# Mutations in a minibinder against a photolyase FAD binding domain

The target is the FAD binding domain of a bacterial DNA photolyase family protein.

Target sequence: MQKLEDQPSIEYENLHSAYDQLRTEQLNQQCFEAWKTGNTGYPMIDACMRALIATGWLNFRMRAMLMSFASYHLWLDWHVTSLYLARLFTDYEPGIHYSQVQMQSGTTGINSIRIYNPIKQSIDQDPNGEFIRRWLPELENVSNENIHTPWLEKHNAIDYPDPIIDEKQARKFAADNIYKIRKSSKNSQETKNIVKKHASRKTSRKIKSKQHKVESIQGELF

Starting binder sequence: SLEEGYREMEAEVPPEERREFRNVRLQFEQQMELERELDQDDGDDDDEDGDIKIDDFDPNSPEQQLPAFYELWQAYRAQMRRQRQ

Backbone model:
Amino acid sequence: MQKLEDQPSIEYENLHSAYDQLRTEQLNQQCFEAWKTGNTGYPMIDACMRALIATGWLNFRMRAMLMSFASYHLWLDWHVTSLYLARLFTDYEPGIHYSQVQMQSGTTGINSIRIYNPIKQSIDQDPNGEFIRRWLPELENVSNENIHTPWLEKHNAIDYPDPIIDEKQARKFAADNIYKIRKSSKNSQETKNIVKKHASRKTSRKIKSKQHKVESIQGELF
Amino acid sequence: SLEEGYREMEAEVPPEERREFRNVRLQFEQQMELERELDQDDGDDDDEDGDIKIDDFDPNSPEQQLPAFYELWQAYRAQMRRQRQ
């Protein structure tokens, strides 16, 4: 059933052509290895990766955050990261998996581009550090004050890496690169024209030719 | 309406592809729900500790969602056809 040769090609194209130049630099192998093994120095990210390796599953938010961090903070190419994730998820479906990774990589042109603050998300989702300590036993004795930012713990000999990147610099770098593409390629105008053209064609012609308008009032979606 | 839009799109999908259509739609709707949650959580200060949101996409707008989903579905189909060759 699950074999590498049966999976979709790594040559999946970016959904929006303006993003074809995004992340054309050589893949940073140090960052990729750290992310793959849950050793980036960002506890929530590392806890998520280690939980995924151990159980084969993450809820939708954690999955999105894990993918987003790789794409934006580590500036990794989604073609490579998605293949690694495909080996780990027990609920893997090829068509869905790769489009989800792209939606967290800023390459679709059709959904929000959001660069998460992984420290804020960690505090919001794991305020007492219970998930972090479960999956990162080396952090078991870090204070609640520093469990989300353990590099601030002053005197402990903790066997946990320092952050592999500076969070604020990495977020700014990713945002700056995306803004450059949107300015130089007329990306925002192209995206708006695509959306308007498809919506207009769809609503005006096909709806009129059908004529069956039985609407269910409630309960159909739930 | 949003539901009407999806149903009209699905009616034009070949019967053998409708399960795939529904699965892609389900994932897109999960992404929209996540984006609504994140927009709500990020409602106070945006300049220092918040997420960075680069566009004005509105996960509550059928006028934005339906065309975005249509593009996603067509790109998915194109990629699956290339893979099956």

All structures and outcomes here are computed, and none has been confirmed by experiment.

## Q27S

Is Q27S expected to reduce the binder's affinity for the target?

Prediction: Yes, modelled affinity falls sharply.

In the starting design, our template, Gln27 on helix 2 hydrogen bonds to the backbone of target Ile96 and rests against Ile96, Gln100 and Met103. The serine mutant cannot be placed reliably, so there are no new contacts to explain the loss. The template stays.

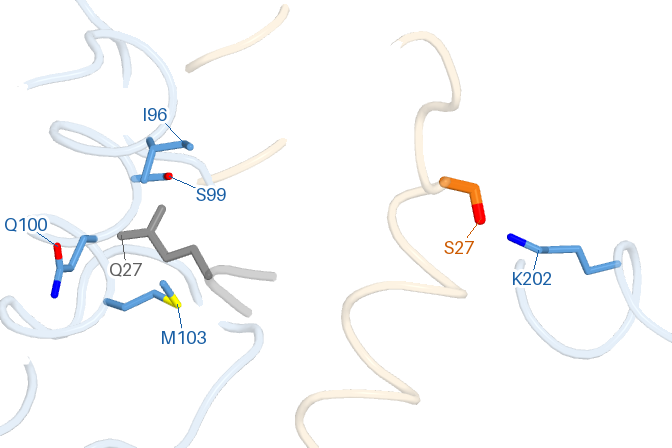
Q27S overlaid on the earlier pose near target Ile96, Gln100 and Met103, with the old side chain gray, the new one orange and target residues blue. Dashes in these pictures mark polar contacts in a single prediction; the text counts only contacts that most of the models share.

## P67F

How would you characterise the binding outcome of P67F?

Prediction: Essentially unchanged binding.

Binder Pro67, on helix 3, has no steady target contact. Phenylalanine reaches target Ile110, Thr191 and Val195 in a shifted pose, yet the added packing brings no clear advantage. Proline stays.

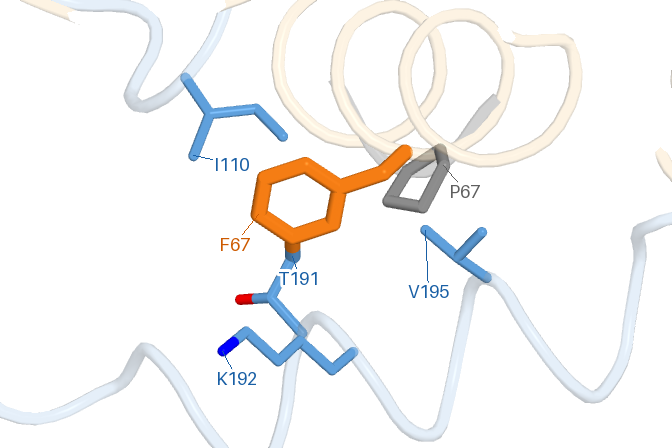
P67F beside target Ile110, Thr191 and Val195, with the old binder overlaid on the new pose.

## D51E

What is your call on D51E: keep, cut or indifferent?

Prediction: Indifferent; computed binding is flat.

Binder loop residue Asp51 lies against target Tyr116, forms a salt bridge with Arg114, and hydrogen bonds to Gln121 and the Asn117 backbone. Glutamate loses the bridge but retains the charge and hydrogen bonds, which may suffice. The template keeps aspartate.

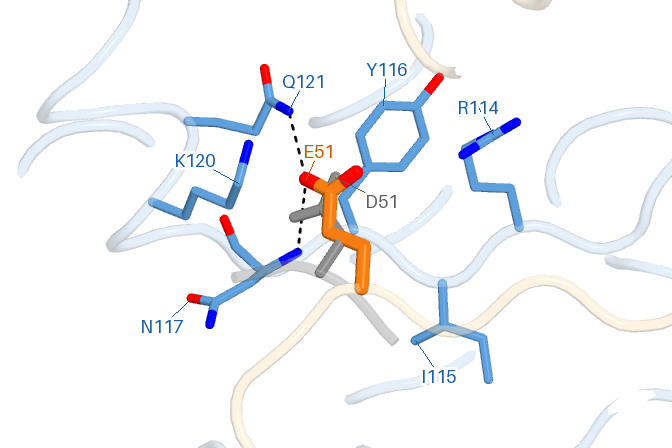
D51E among target Arg114, Tyr116, Asn117 and Gln121.

## E8D and Q83V

Which label fits E8D with Q83V: beneficial, detrimental or neutral?

Prediction: Neutral.

Binder position 8, on helix 1, makes no steady contact with either acid. On helix 3, Gln83 grazes target Ser9, whereas valine meets target Glu11 and Tyr12, apparently to little effect. Neither mutation is retained.

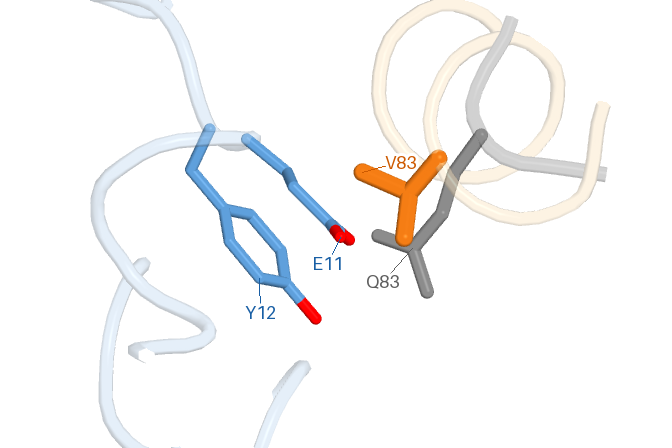
Q83V near target Glu11 and Tyr12, with the old binder overlaid on the new pose.

## D55G

Does D55G reduce the binder's predicted affinity?

Prediction: No, affinity seems to increase.

Binder loop residue Asp55 touches target Ser112 and hydrogen bonds to the Ile113 backbone; glycine only brushes Ser112 and Arg182. The pose shifts: binder Arg19 pairs with target Glu93, binder Asn23 and Val24 reach target Gly95, and binder Gln27 retains only its packing against target Ile96. Glycine's flexibility may let helix 2 settle differently. This mutant becomes the template.

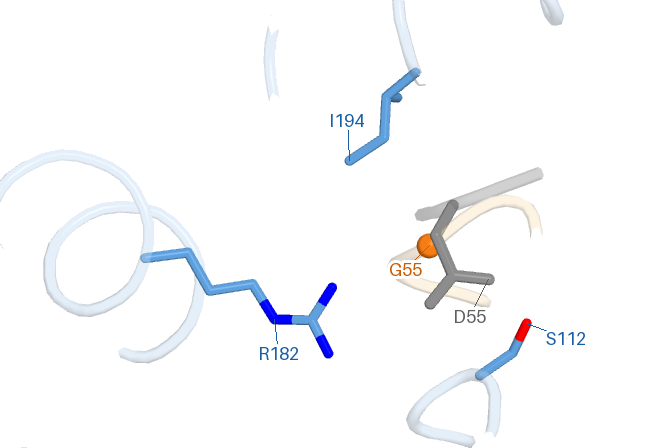
D55G near target Ser112 and Arg182, with the old binder overlaid on the new pose.

## D51A and Y70I

How would you describe binding after D51A with Y70I?

Prediction: Impaired binding.

Alanine removes the carboxylate that hydrogen bonds to target Asn117 and Gln121, and only skims Ile115 and Tyr116. Binder position 70, on helix 3, has no steady contact before or after. The lost bonds are a plausible cause, though neither mutation is tested alone. Both are dropped.

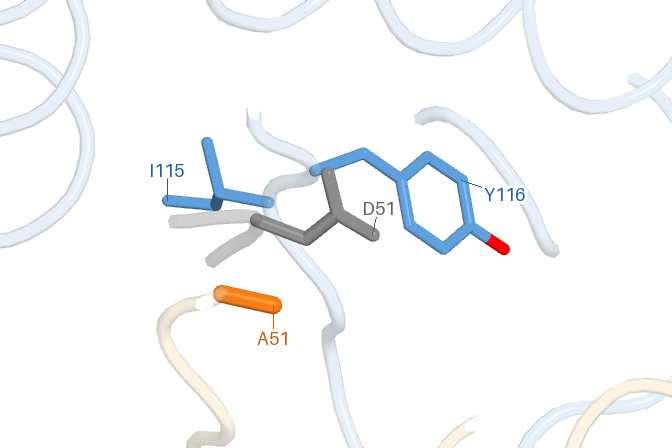
D51A near target Ile115 and Tyr116, with the old binder overlaid on the new pose.

## L34F and L72D

Keep, cut or indifferent: where do you put L34F with L72D?

Prediction: Cut; modelled binding worsens greatly.

On binder helix 2, Phe34 preserves leucine's contacts with target Phe60 and Arg61 and adds Tyr116. On helix 3, Leu72 lies against target Met103, while aspartate instead meets Thr108 and hydrogen bonds to the Gly109 backbone. Replacing hydrophobic packing with a charge could be costly, but so could the bulkier ring. The template stands.

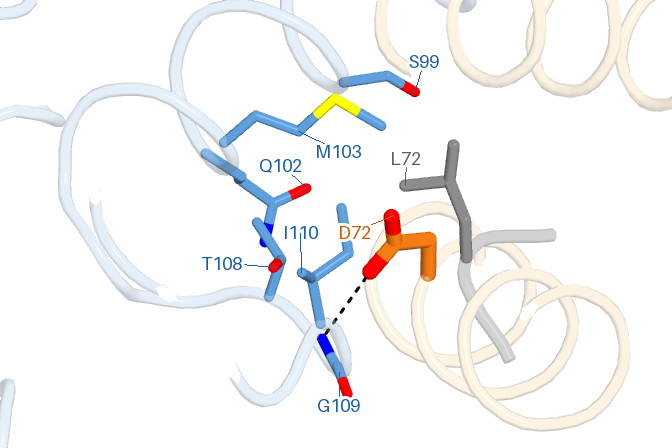
L72D among target Met103, Thr108 and Gly109.

## E48R and Q79E

Is E48R with Q79E beneficial, detrimental or neutral?

Prediction: Beneficial.

Binder loop residue Glu48 has no steady partner, and arginine here approaches the similarly charged target Lys168. On helix 3, Q79E trades a hydrogen bond to target Gln102 for packing against Trp78. Neither change obviously explains the gain, although the shifted pose brings binder Asp56, Phe57 and Gln83 to target Asn111, Ser112 and Tyr98, respectively. Both mutations enter the template.

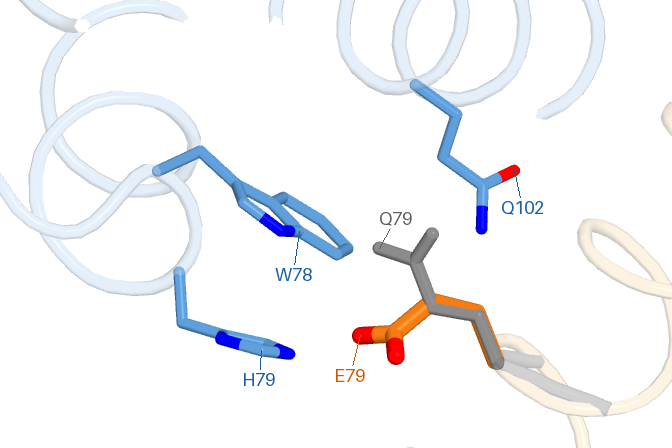
Q79E near target Trp78 and Gln102, with the old binder overlaid on the new pose.

## I52M and G55L

Do I52M and G55L together lower predicted affinity?

Prediction: Yes, affinity seems to decrease.

In the binder's strand, Met52 preserves isoleucine's backbone pairing with target Ile115 but exchanges packing against Ala175 for Ile115. Binder Leu55 presses against target Ser112, Ile113 and Arg182, where glycine made little contact, while helix 2 loses packing at target Gly95. Either a poorer strand fit or a stiffer loop could be responsible. Neither mutation is kept.

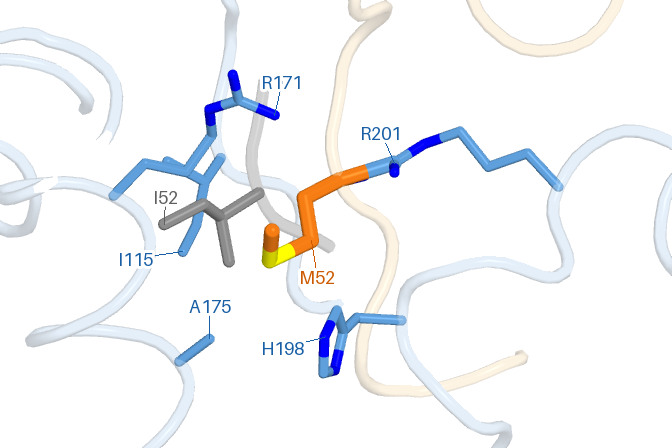
I52M near target Ile115, Arg171 and Ala175, with the old binder overlaid on the new pose.

## E8D

What binding outcome do you expect from E8D alone?

Prediction: Much the same binding.

Binder Glu8 now just grazes target Ile207, and the shorter aspartate has no steady contact. So faint a touch probably contributes little. Glutamate stays.

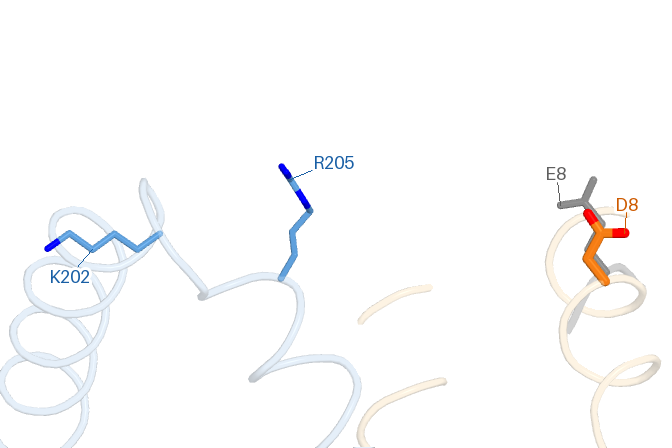
E8D with target Lys202 and Arg205.

## Q40A

Your call on Q40A: keep, cut or indifferent?

Prediction: Indifferent; computed binding holds level.

Although binder position 40 lies on helix 2, neither glutamine nor alanine steadily engages the target, which may explain the tolerance. The template is unchanged.

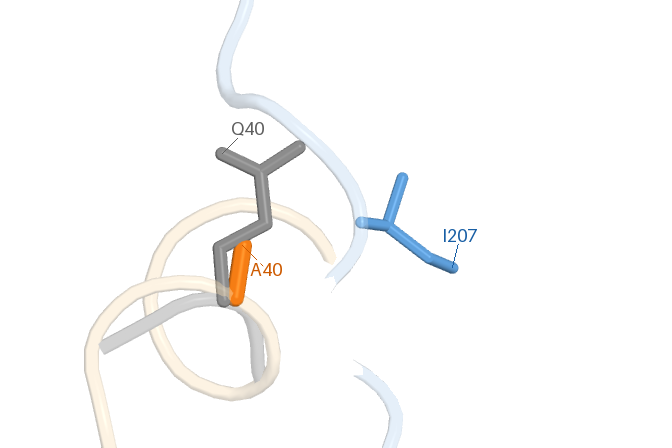
Q40A with target Ile207, with the old binder overlaid on the new pose.

## E8Q and D51H

Which would you choose for E8Q with D51H: beneficial, detrimental or neutral?

Prediction: Detrimental.

Binder His51 preserves aspartate's hydrogen bonds to target Asn117 and Gln121 and adds packing against Lys120, while E8Q loses a faint touch on target Ile207. An acid at position 51 may suit the nearby target Arg114 and Lys120. That fits glutamate and alanine too, but both acid removals come with a second mutation. This pair is dropped.

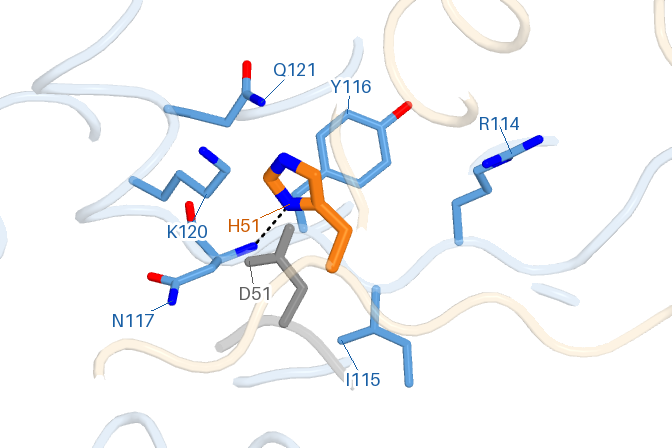
D51H among target Arg114, Asn117, Lys120 and Gln121.

## Q27A

Is Q27A expected to reduce affinity for the target?

Prediction: No, modelled affinity rises.

In this template, binder Gln27 only rests against target Ile96, and alanine does the same. As the pose shifts, binder Asp41, Arg48 and Asp51 gain salt bridges to target Arg61, Asp124 and Arg114, respectively. Small size alone cannot explain this, given serine's result. Alanine's nonpolar, helix-favoring character may matter, as may the different template. The mutation is carried forward.

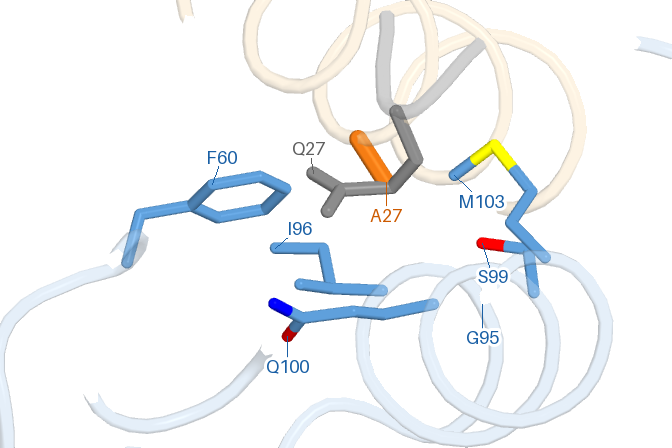
Q27A near target Ile96, Gln100 and Met103.

## L38E

How would you characterise binding with L38E?

Prediction: About unchanged.

On binder helix 2, Leu38 lies against target Arg114 and Tyr116. Glutamate maintains both contacts, adding a salt bridge to the first and a hydrogen bond to the second. However, binder Glu35 and Arg48 lose their salt bridges, perhaps cancelling the gain. Leucine stays.

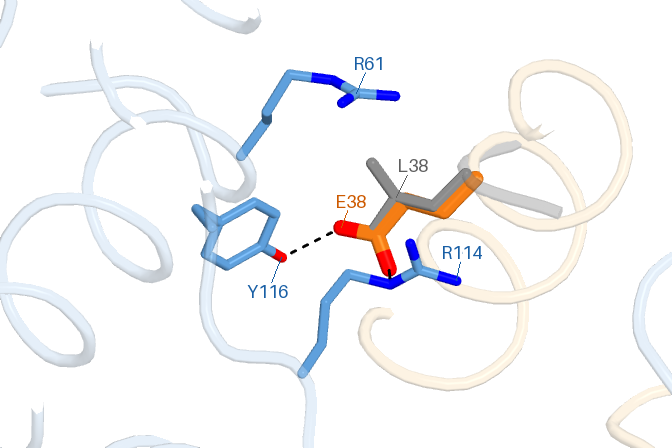
L38E among target Arg61, Arg114 and Tyr116.

## A27Q and D45Y

What is the call on A27Q with D45Y: keep, cut or indifferent?

Prediction: Cut; computed binding worsens.

Binder Gln27 touches target Ile96, as alanine does. In the binder's loop, Tyr45 meets target Lys120 and hydrogen bonds to Asp124, where aspartate had no steady contact. The salt bridges gained with Q27A disappear, which suggests the reversal is costly, though tyrosine may also compete with binder Arg48 for target Asp124. Neither mutation is adopted.

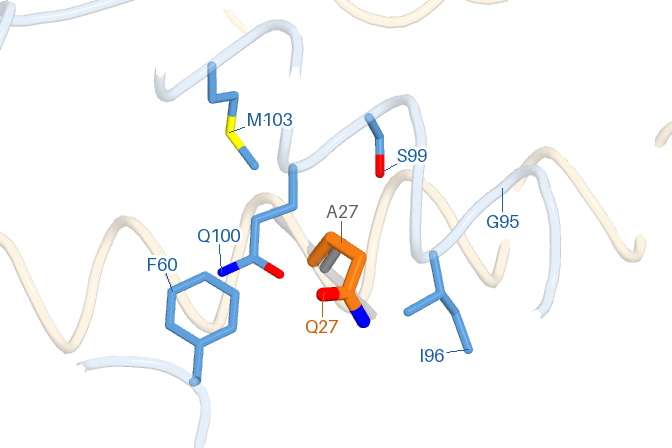
A27Q near target Phe60, Ile96 and Gln100.

## The design with Q27A, E48R, D55G and Q79E

The best design of the series carries these four mutations and is predicted to bind far better than the start.

Final sequence: SLEEGYREMEAEVPPEERREFRNVRLAFEQQMELERELDQDDGDDDDRDGDIKIGDFDPNSPEQQLPAFYELWQAYRAEMRRQRQ

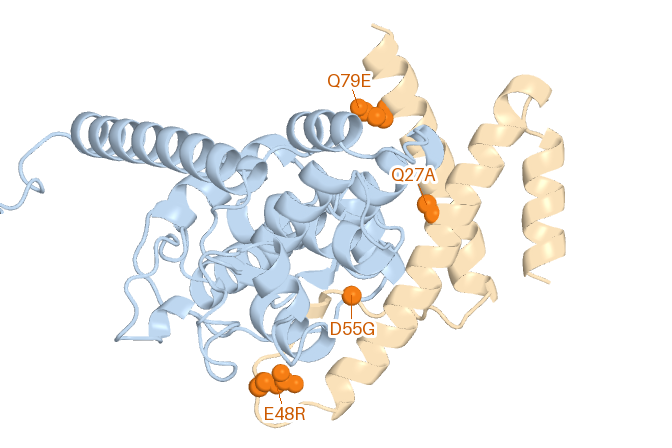
The whole final complex, with the target pale blue, the binder pale orange and side chains that differ from the start as orange spheres.

What, then, does this target want from a binder?

Along binder helix 2, the predictions favor acids facing the target's arginines: Glu37 and Asp41 for target Arg61, and Glu35, Asp39 and Asp42 for target Arg114. Binder Ala27 and Leu34 supply nonpolar packing against target Ile96 and Phe60, while position 38 accepts leucine or glutamate.

In the binder's strand, hydrophobic Ile52 and Ile54 pair their backbones with target Ile115 and Ile113 and pack around Ala175. The flanking loops fare best with an acid at 51 and glycine at 55. On helix 3, Leu72 covers target Met103 and Tyr76 lies against target Gly95 and Tyr98. Binder Arg48 and Glu79 are supported only as a pair.

The predictions argue against serine at binder position 27 and, less certainly because the mutations come in pairs, against removing the acid at 51, adding charge at 72, using methionine at 52, or adding bulk at 34 or 55. They favor judging each mutation across the whole interface, since extra local contacts often bring no overall gain.